Biochemist: The surface at issue is a compact patch on the CxxH/CxxC protein from Bacillales. Helix residues supply a leucine and a lysine, and nearby loops add acidic residues, an arginine and a cysteine-glycine stretch. An antibody Fv covers it. Everything we discuss, structures and outcomes alike, is computed; no assay has tested any of it. Residues are numbered sequentially along each chain.
The target sequence is: MGYNKINTIMKGFLSMIYCCLDDVDLALEAIVDKTQLAPVIDQIPKEEQLSTRCEYCGAPAVYIVTNSHSHTECGQ
The starting heavy and light chains are: VH: EVQLQQSGAELVRPGASVKLSCTASGFTITDSYIHWVKQRPEQGLEWIGRIDVEKGYTRYAPKFQDKATITADTSSNTAYLQLSSLTSEDTAVYYCTRDDEDEIHKLDYWGQGTTLTVSS VL: DIQMTQTTSSLSASLGDRVTISCRASQDVDDYLNWYQQKPDGTVKLLIYYADNLESGVPSRFSGSGSGTDYSLTISNLEQEDIATYFCQQSGSSYVTFGGGTKLEIK

Computed backbone of the complex, before any changes:
């Protein structure tokens, strides 16, 4: 998916942080600070977790925190 | 050949600080997390913490948060463990070990250990 | 934090035996469980990672099994060089913890 190209056009709306359970609060704060939007938490499929490390501590990442959602809602 | 070469044994007084070193060969430490592990005489292995060498992030076990400082020097391919306010409880062997960031988590290479003796 | 328990602290066995060392986590570690061998001279080597993967260069008589909170290391056809202490270790959280170790002796 061409997120880098979309991020250039949609500046401020697309951010992602992979994190473990212990660091999810840091990821939430980072997304709010960067985008000023309500964050969304999704669980990473188990097979993807083996290749993905937490941004902050290097433990297996189990969540992805984003400022985007699969459907649009008023008020975020 | 991947190796972690640790600094030699240390004899220090209570209240002092010490800085232990761990020099890597056969890989570049910026591709790794470097972990430090303590083992008191006839005791088990106790995780101190790790550094993400590329990003500079550290994580410590709670009991070591105010005792240990982990750093790295990429130009010398060396990680360091500094221990402060030493007491007899700090007498132990200290190991450094590699966690290759491109692999699933495992501590695949270990240094030979550094013996620290804190003596009054 | 996740506590790792090896209830057997010492184990004696004969050459050629099959031995099993148990490790229990205080919560599910999702197979992020490794096994290490520490020889009497202090040398530490990785044996098994992610519950049941054999590290390169480790003899095939070592195997790992288990899931969730209960894991085991099995050594088949025990040899003299297997005299060591064996540690489990979890990496399923931001803090790493080790089991207390199981010392294996050959009688």
């Amino acid at each position: 998916m061409g997120y880098n190209k979309i991020n250039t056009i949609m500046k401020g709306f697309l951010s992602m942080i992979y994190c473990c359970l212990d660091d999810v609060d840091l990821a939430l704060e980072a997304i709010v600070d960067k985008t000023q939007l309500a964050p969304v938490i999704d669980q990473i499929p188990k097979e993807e977790q083996l290749s993905t490390r937490c941004e902050y501590c290097g433990a297996p990442a189990v969540y992805i925190v984003t400022n985007s959602h699969s459907h649009t809602e008023c008020g975020q | 050949e991947v190796q972690l070469q640790q600094s030699g044994a240390e004899l220090v007084r209570p209240g002092a600080s010490v800085k232990l070193s761990c020099t890597a060969s056969g890989f570049t430490i910026t591709d790794s997390y470097i972990h430090w592990v303590k083992q008191r005489p006839e005791q088990g292995l106790e995780w101190i913490g790790r550094i993400d060498v590329e990003k500079g992030y550290t994580r410590y076990a709670p009991k070591f948060q105010d005792k240990a400082t982990i750093t790295a020097d990429t130009s010398s391919n060396t990680a360091y463990l500094q221990l402060s306010s030493l007491t007899s409880e700090d007498t132990a062997v200290y190991y450094c070990t590699r966690d290759d960031e491109d692999e699933i988590h495992k501590l695949d290479y270990w240094g030979q250990g550094t013996t620290l003796t804190v003596s009054s | 934090d996740i506590q790792m328990t090896q209830t057997t602290s010492s184990l004696s066995a004969s050459l050629g035996d099959r031995v099993t060392i148990s490790c229990r986590a205080s919560q599910d570690v999702d197979d992020y469980l490794n096994w290490y061998q520490q020889k009497p001279d202090g040398t530490v080597k990785l044996l098994i990672y992610y519950a049941d993967n054999l590290e390169s260069g480790v003899p095939s008589r070592f195997s790992g099994s288990g899931s969730g909170t209960d894991y085991s290391l099995t050594i088949s056809n025990l040899e003299q060089e297997d005299i060591a202490t064996y540690f489990c270790q979890q990496s399923g959280s931001s803090y790493v913890t080790f089991g207390g170790g199981t010392k294996l002796e050959i009688k």
What holds the starting template on this patch?

Structural biologist: In the model, the heavy chain surrounds the target's R53: H:Y33 packs on it, H:D99 forms a salt bridge, and the backbones of H:D100 and H:E103 hydrogen-bond to it. H:R50 reaches the backbone of target C57, H:K55 pairs with target E55, and H:R59 with target D23. On the light chain, L:Y32 and L:Y50 pack on target L50, L:D30 pairs with target K46, and L:S94 binds target D22.

Biochemist: The first round joins H:Y57R in CDR-H2 to H:H105I in CDR-H3. What happens?

Structural biologist: Predicted affinity decreases by a large margin, so the template stays. H:Y57 had packed on target Y56 and H:H105 on target R53. With both replaced, the model offers no reliable placement, so the new contacts can't be read. One possible factor is the loss of an aromatic ring beside Y56, but the pair doesn't show which replacement matters.

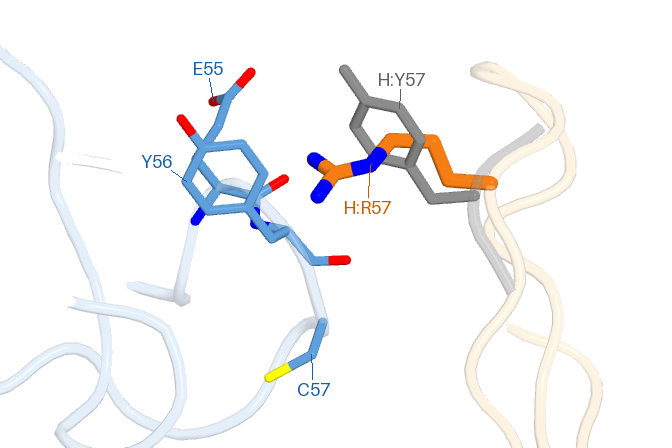
Close-up of H:Y57R laid onto the earlier pose, with the old side chain gray, the new one orange and target residues E55, Y56 and C57 blue. Only one of the repeated predictions is pictured each time, with dashes for its possible hydrogen bonds; only those that persist from model to model count as bonds in the text.

Biochemist: Next, H:Y57R comes with H:I104F, a larger hydrophobic residue in CDR-H3.

Structural biologist: This one comes out behind in the prediction, and the template is kept. H:I104 had packed on target L50. Phenylalanine is also hydrophobic, so its chemistry isn't an obvious mismatch there, but the modelled pose is too uncertain to say how either new side chain sits.

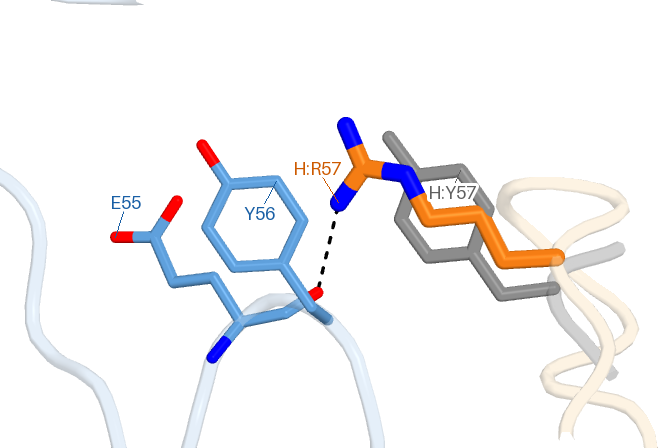
Close-up of H:Y57R, with target residues E55 and Y56.

Biochemist: And H:Y57R alone?

Structural biologist: Computed binding goes down sharply, and the template is unchanged. This round isolates the replacement: in this template, exchanging the tyrosine for arginine is enough to do the damage. The likely cost is the tyrosine's packing on target Y56, though once more no dependable pose shows what the arginine does instead.

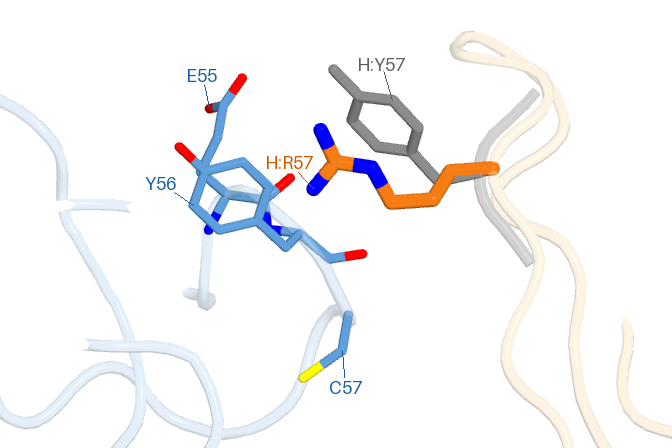
Close-up of H:Y57R laid onto the earlier pose, with target residues E55, Y56 and C57.

Biochemist: Now a triple: H:Y33Q in CDR-H1, H:R50N in CDR-H2 and L:S93Q in CDR-L3.

Structural biologist: The model makes it far less likely to bind, so it isn't carried forward. H:Y33 had packed on target R53 and G58, and H:R50 had hydrogen-bonded to the backbone of C57 while packing on that residue. L:S93 had only slight contact with D22 and A59. Asparagine is shorter than arginine and uncharged, so it may not replace that reach, but the three effects can't be separated and the pose is unreliable.

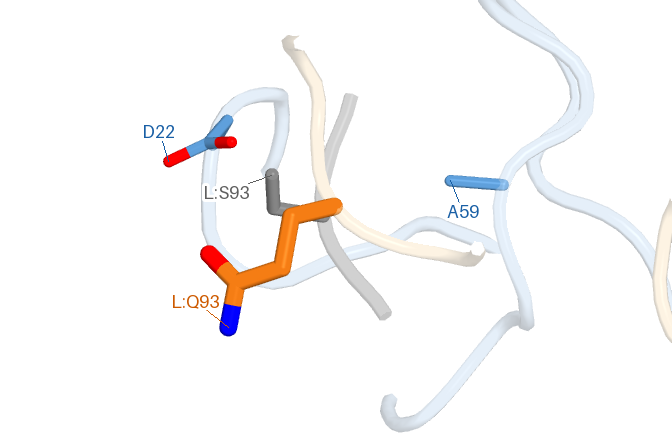
Close-up of L:S93Q laid onto the earlier pose, with target residues D22 and A59.

Biochemist: Consider L:D30S in CDR-L1, which removes a negative charge facing target K46.

Structural biologist: Predicted binding is about level, so the template stays as it is. The aspartate's salt bridge with K46 disappears, and the serine makes no lasting contact with the target. The inference is that this charge pair adds little net benefit in this template.

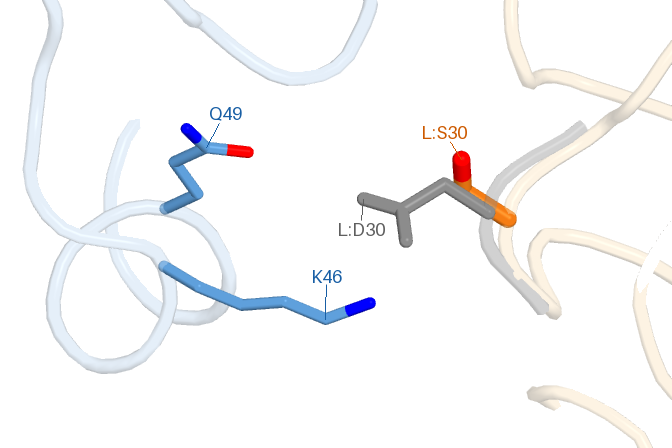
Close-up of L:D30S, with target residues K46 and Q49.

Biochemist: The next round combines H:E103A and H:H105I, both in CDR-H3, with L:S91V in CDR-L3.

Structural biologist: It is expected to be a much stronger binder, and all three replacements enter the template. H:A103 keeps the hydrogen bond to target R53, which comes from the backbone and so doesn't need the glutamate side chain. H:I105 still packs on R53 and now also on P60, where a hydrophobic side chain is a reasonable match. L:V91, like the serine before it, only grazes P60. H:R50 shifts its packing from C57 to G58. The gain belongs to the trio; no single member can claim it.

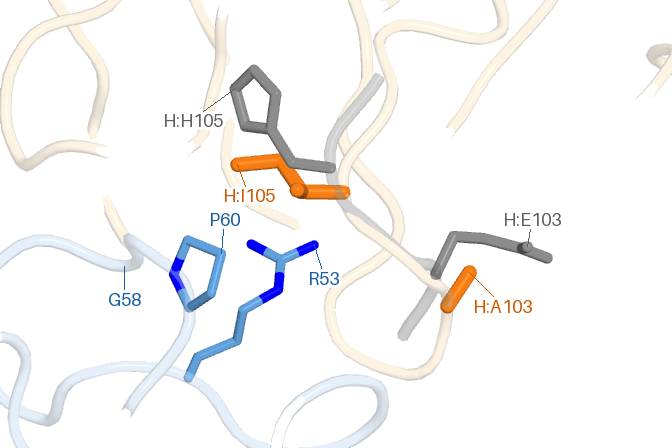
Close-up of H:H105I and H:E103A, with target residues R53, G58 and P60.

Biochemist: On that new template, try H:Y57R, H:I105F and L:D30G together.

Structural biologist: Predicted affinity decreases greatly, and the template is retained. Before the change, H:Y57 packed on target E55 and Y56, H:I105 on R53 and P60, and L:D30 paired with K46. Glycine has no side chain with which to keep that pairing. Still, the pose isn't trustworthy, and the combination hides which replacement hurts.

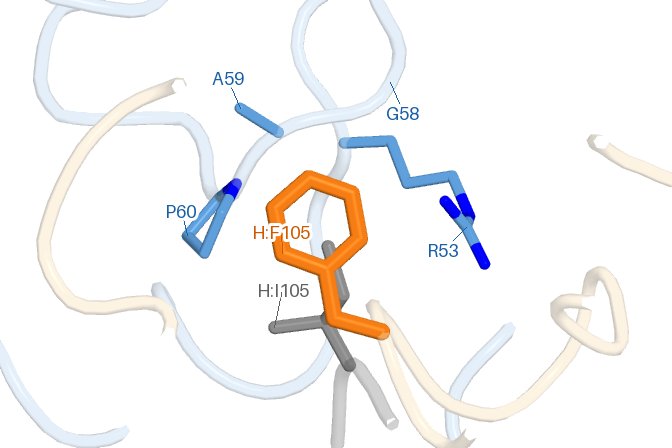
Close-up of H:I105F, with target residues R53, G58, A59 and P60.

Biochemist: What about H:E101A, a single replacement in CDR-H3?

Structural biologist: It comes out ahead in the prediction and joins the template. The contacts don't explain why: both the glutamate and the alanine make only marginal contact with target R53. Giving up a negative charge near an arginine might even have looked costly, yet the model favors the small, neutral residue.

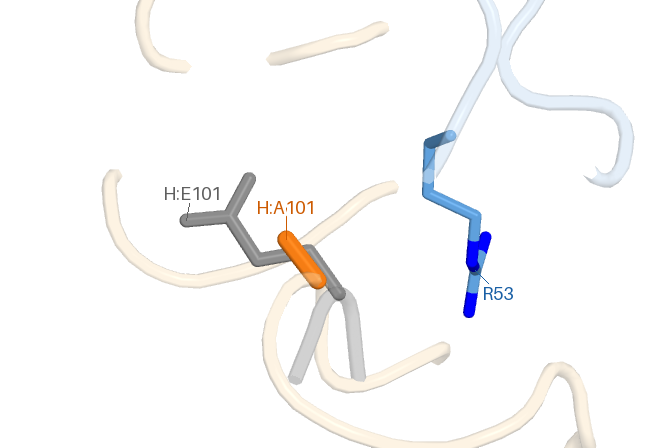
Close-up of H:E101A, with target residue R53.

Biochemist: H:I104F returns, this time by itself.

Structural biologist: The model sees essentially no difference, so isoleucine stays in the template. Either side chain packs on target L50. Both are hydrophobic, which probably explains why this spot tolerates the exchange.

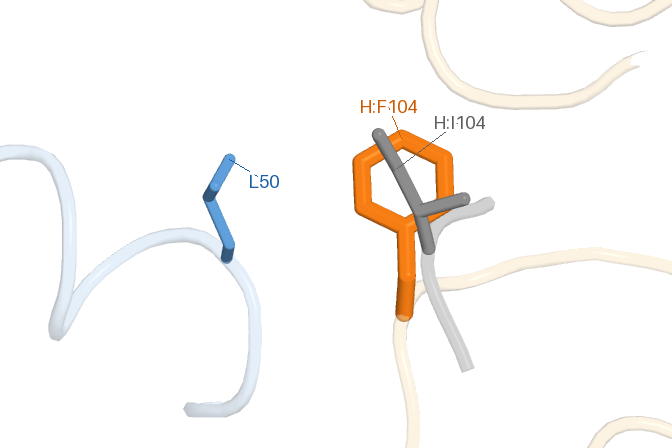
Close-up of H:I104F, with target residue L50.

Biochemist: H:Y57R also returns, now paired with L:S93R in CDR-L3.

Structural biologist: This pair is more likely to bind, by the model, and both replacements are carried forward. H:R57 is now placed clearly: its side chain hydrogen-bonds to the backbone of target E55 and it packs on Y56. L:R93 packs on L21 and forms a salt bridge with D22, a sensible match of opposite charges. There are losses too: H:K55 no longer packs on or pairs with E55, and the hydrogen bond from the L:S94 side chain to D22 goes. H:Y57R lowered the prediction alone in the starting template, so its value seems to depend on its surroundings. L:R93 may help, but neither replacement was tested singly here.

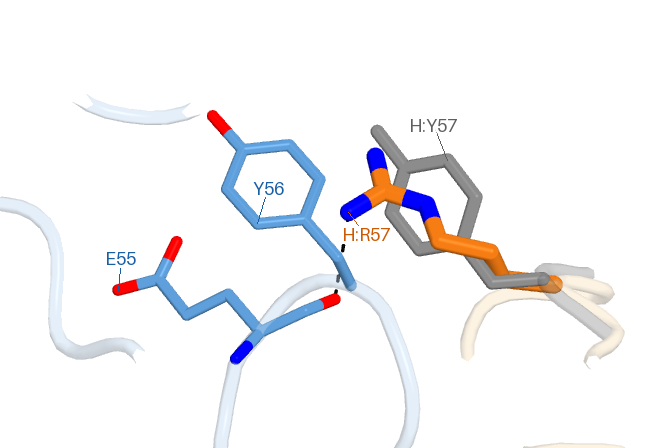
Close-up of H:Y57R, with target residues E55 and Y56.

Biochemist: Next comes H:Y33D with H:R59H and L:S94I.

Structural biologist: Computed binding falls a long way, leaving the template alone. H:Y33 had packed on target R53 and G58. H:R59 had paired with D23 and packed on C57, while L:S94 had used its backbone to hydrogen-bond to D22 and packed on D22 and C57. Histidine is usually less positively charged than arginine, so a weaker pairing with D23 is plausible. The model gives no firm pose, and blame can't be divided among the three.

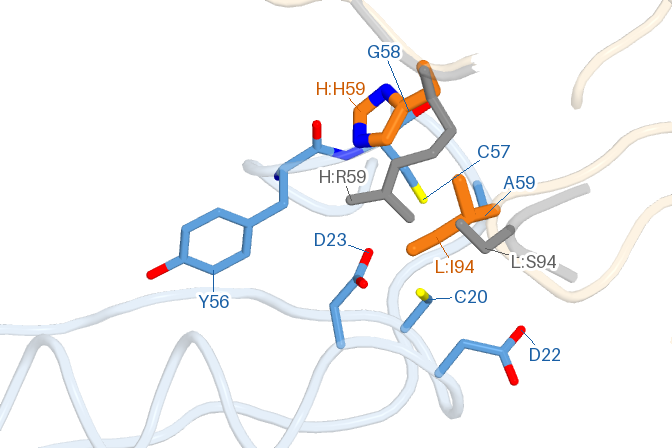
Close-up of L:S94I and H:R59H laid onto the earlier pose, with target residues C20, D22, D23, Y56, C57, G58 and A59.

Biochemist: Then H:D99N and H:A103V in CDR-H3, together with L:R93N.

Structural biologist: It is expected to be a far weaker binder, and the template doesn't move. H:D99 had formed a salt bridge with target R53, and L:R93 one with D22. Asparagine is neutral, so it can't keep either charge pair, which may account for part of the drop. H:A103 had contributed a backbone hydrogen bond to R53; whether valine preserves it can't be judged from so uncertain a pose.

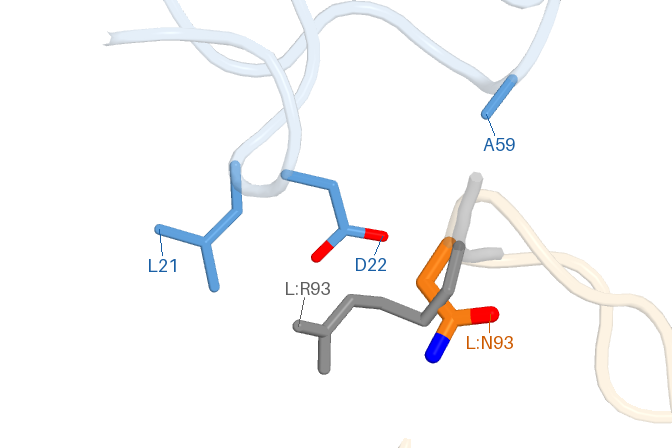
Close-up of L:R93N, with target residues L21, D22 and A59.

Biochemist: H:D100E keeps the charge but lengthens the side chain.

Structural biologist: Predicted affinity holds about steady, and aspartate remains in the template. The contact here is a hydrogen bond from the binder's backbone to target R53, and it survives. Since the side chain doesn't make that bond, tolerance of this small change is understandable.

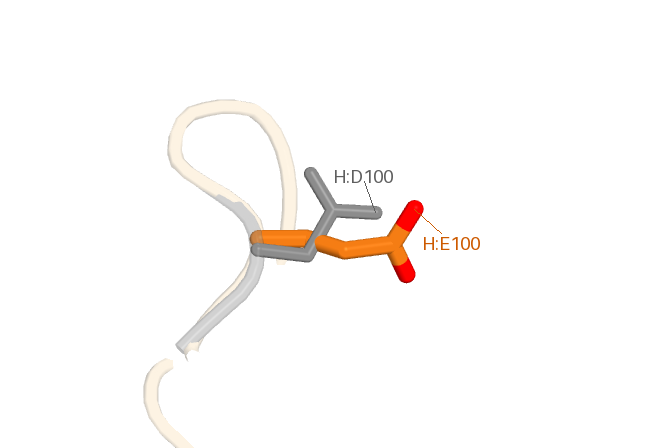
Close-up of H:D100E, with no target residue close enough to be drawn.

Biochemist: Two light-chain tyrosines change next: L:Y32V in CDR-L1 and L:Y50K in CDR-L2.

Structural biologist: The pair falls far behind in the prediction, so both tyrosines stay. L:Y32 had packed on target L50 and P60; valine keeps only L50. L:Y50 had packed on L50 and hydrogen-bonded to K46; lysine keeps the packing but loses the bond. Placing a lysine near K46 also brings like charges together, a plausible penalty. H:I104 loses its packing on L50 as well. The two replacements' shares can't be separated.

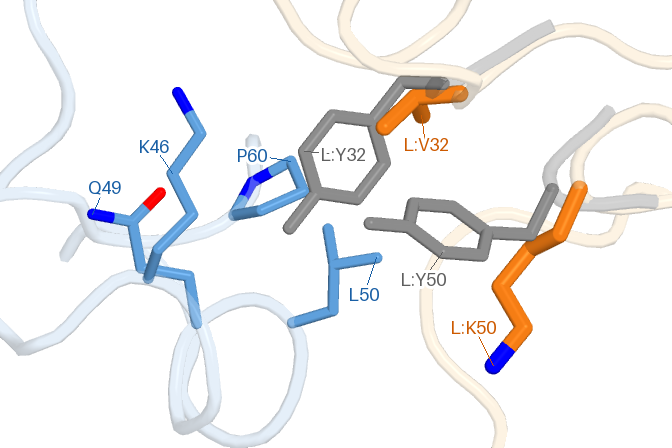
Close-up of L:Y32V and L:Y50K, with target residues K46, Q49, L50 and P60.

Biochemist: Back to the heavy chain for H:A101N.

Structural biologist: Predicted affinity decreases severely, and alanine is kept. The asparagine itself still has only a marginal contact with target R53, but the neighborhood rearranges. H:D100 and H:A103 lose their backbone hydrogen bonds to R53, while H:D102 gains one. H:A103 now packs on L50, L:S94 no longer packs on C57, and H:R50 comes close to R53, setting two positive charges near each other. The larger, polar side chain may disturb the loop.

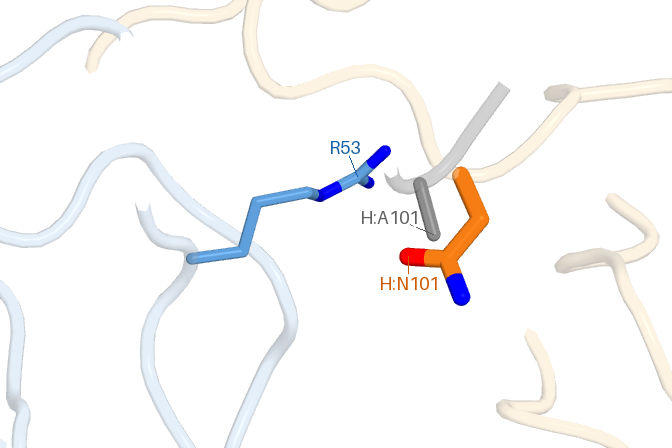
Close-up of H:A101N, with target residue R53.

Biochemist: Another triple: H:Y33I, H:R50Y and L:Y32N.

Structural biologist: This is much less likely to bind, by the model, and nothing is carried forward. H:Y33 had packed on target R53 and G58, H:R50 had hydrogen-bonded to the C57 backbone and packed on G58, and L:Y32 had packed on L50 and P60. Asparagine is smaller and more polar than tyrosine, so it probably suits L50 and P60 less well. No usable pose emerges, and the replacements can't be ranked.

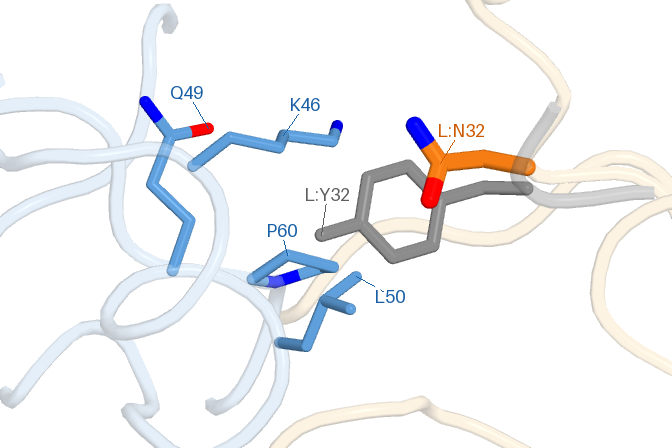
Close-up of L:Y32N laid onto the earlier pose, with target residues K46, Q49, L50 and P60.

Biochemist: And H:R50L with H:I105Q?

Structural biologist: Computed binding goes down, and the template stands. H:L50 has only a faint contact with target C57, because leucine can't form the arginine's side-chain hydrogen bond. H:Q105 still packs on R53 but loses P60. A salt bridge from H:K55 to E55 and a hydrogen bond from L:S94 to D22 appear, yet they don't offset the decline. The two replacements' effects remain mixed.

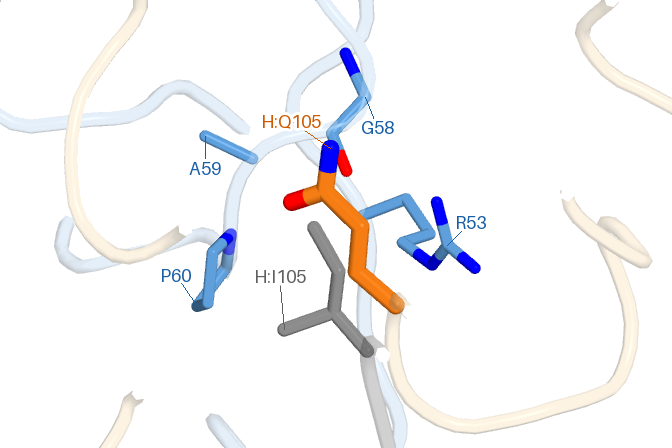
Close-up of H:I105Q, with target residues R53, G58, A59 and P60.

Biochemist: So which design finishes best?

Structural biologist: The one that took shape with H:Y57R plus L:S93R. It also carries H:E101A, H:E103A, H:H105I and L:S91V, and it is predicted to bind far better than the start.
The final heavy and light chains are: VH: EVQLQQSGAELVRPGASVKLSCTASGFTITDSYIHWVKQRPEQGLEWIGRIDVEKGRTRYAPKFQDKATITADTSSNTAYLQLSSLTSEDTAVYYCTRDDADAIIKLDYWGQGTTLTVSS VL: DIQMTQTTSSLSASLGDRVTISCRASQDVDDYLNWYQQKPDGTVKLLIYYADNLESGVPSRFSGSGSGTDYSLTISNLEQEDIATYFCQQVGRSYVTFGGGTKLEIK

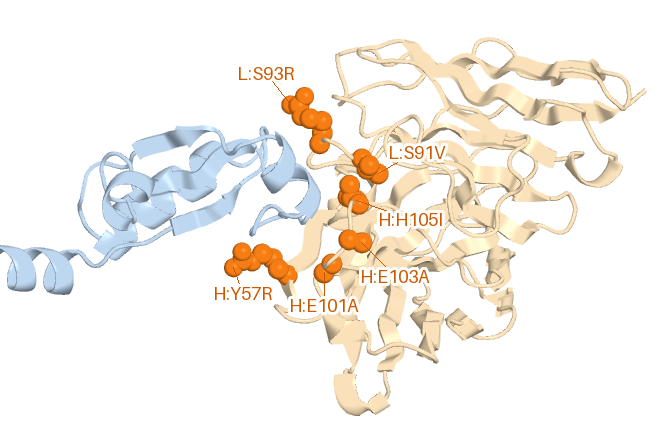
The whole final complex, with the target pale blue, the binder pale orange and the side chains that differ from the start shown as orange spheres.

Biochemist: What, then, does this target want from a binder?

Structural biologist: The predictions favor a heavy chain built around target R53. H:D99 supplies a negative charge, and the backbones of H:D100 and H:A103 supply hydrogen bonds. Aspartate and glutamate are about equal at H:100. Position H:101 is the clearest lesson: alanine beats both glutamate and asparagine in single replacements, so keep it small, even though the contacts don't fully say why.

For target L50 and P60, they favor hydrophobic or aromatic side chains: isoleucine or phenylalanine at H:104, isoleucine at H:105, and tyrosines at L:32 and L:50. The evidence for H:105 and the two tyrosines comes only from combined changes. Arginine at H:50 and H:59, and tyrosine at H:33, likewise look worth keeping, with the same doubt.

Near the acidic D22, arginine at L:93 fits by charge. Arginine at H:57 calls for caution: it is harmful alone in the starting template but part of a gain later, so judge it in context. The salt bridge from L:D30 to K46 looks dispensable, at least in the starting template. What to avoid, as far as the model shows, is bulk or polarity at H:101, and, more tentatively, a positive charge beside K46 or the loss of the charges facing R53 and D22.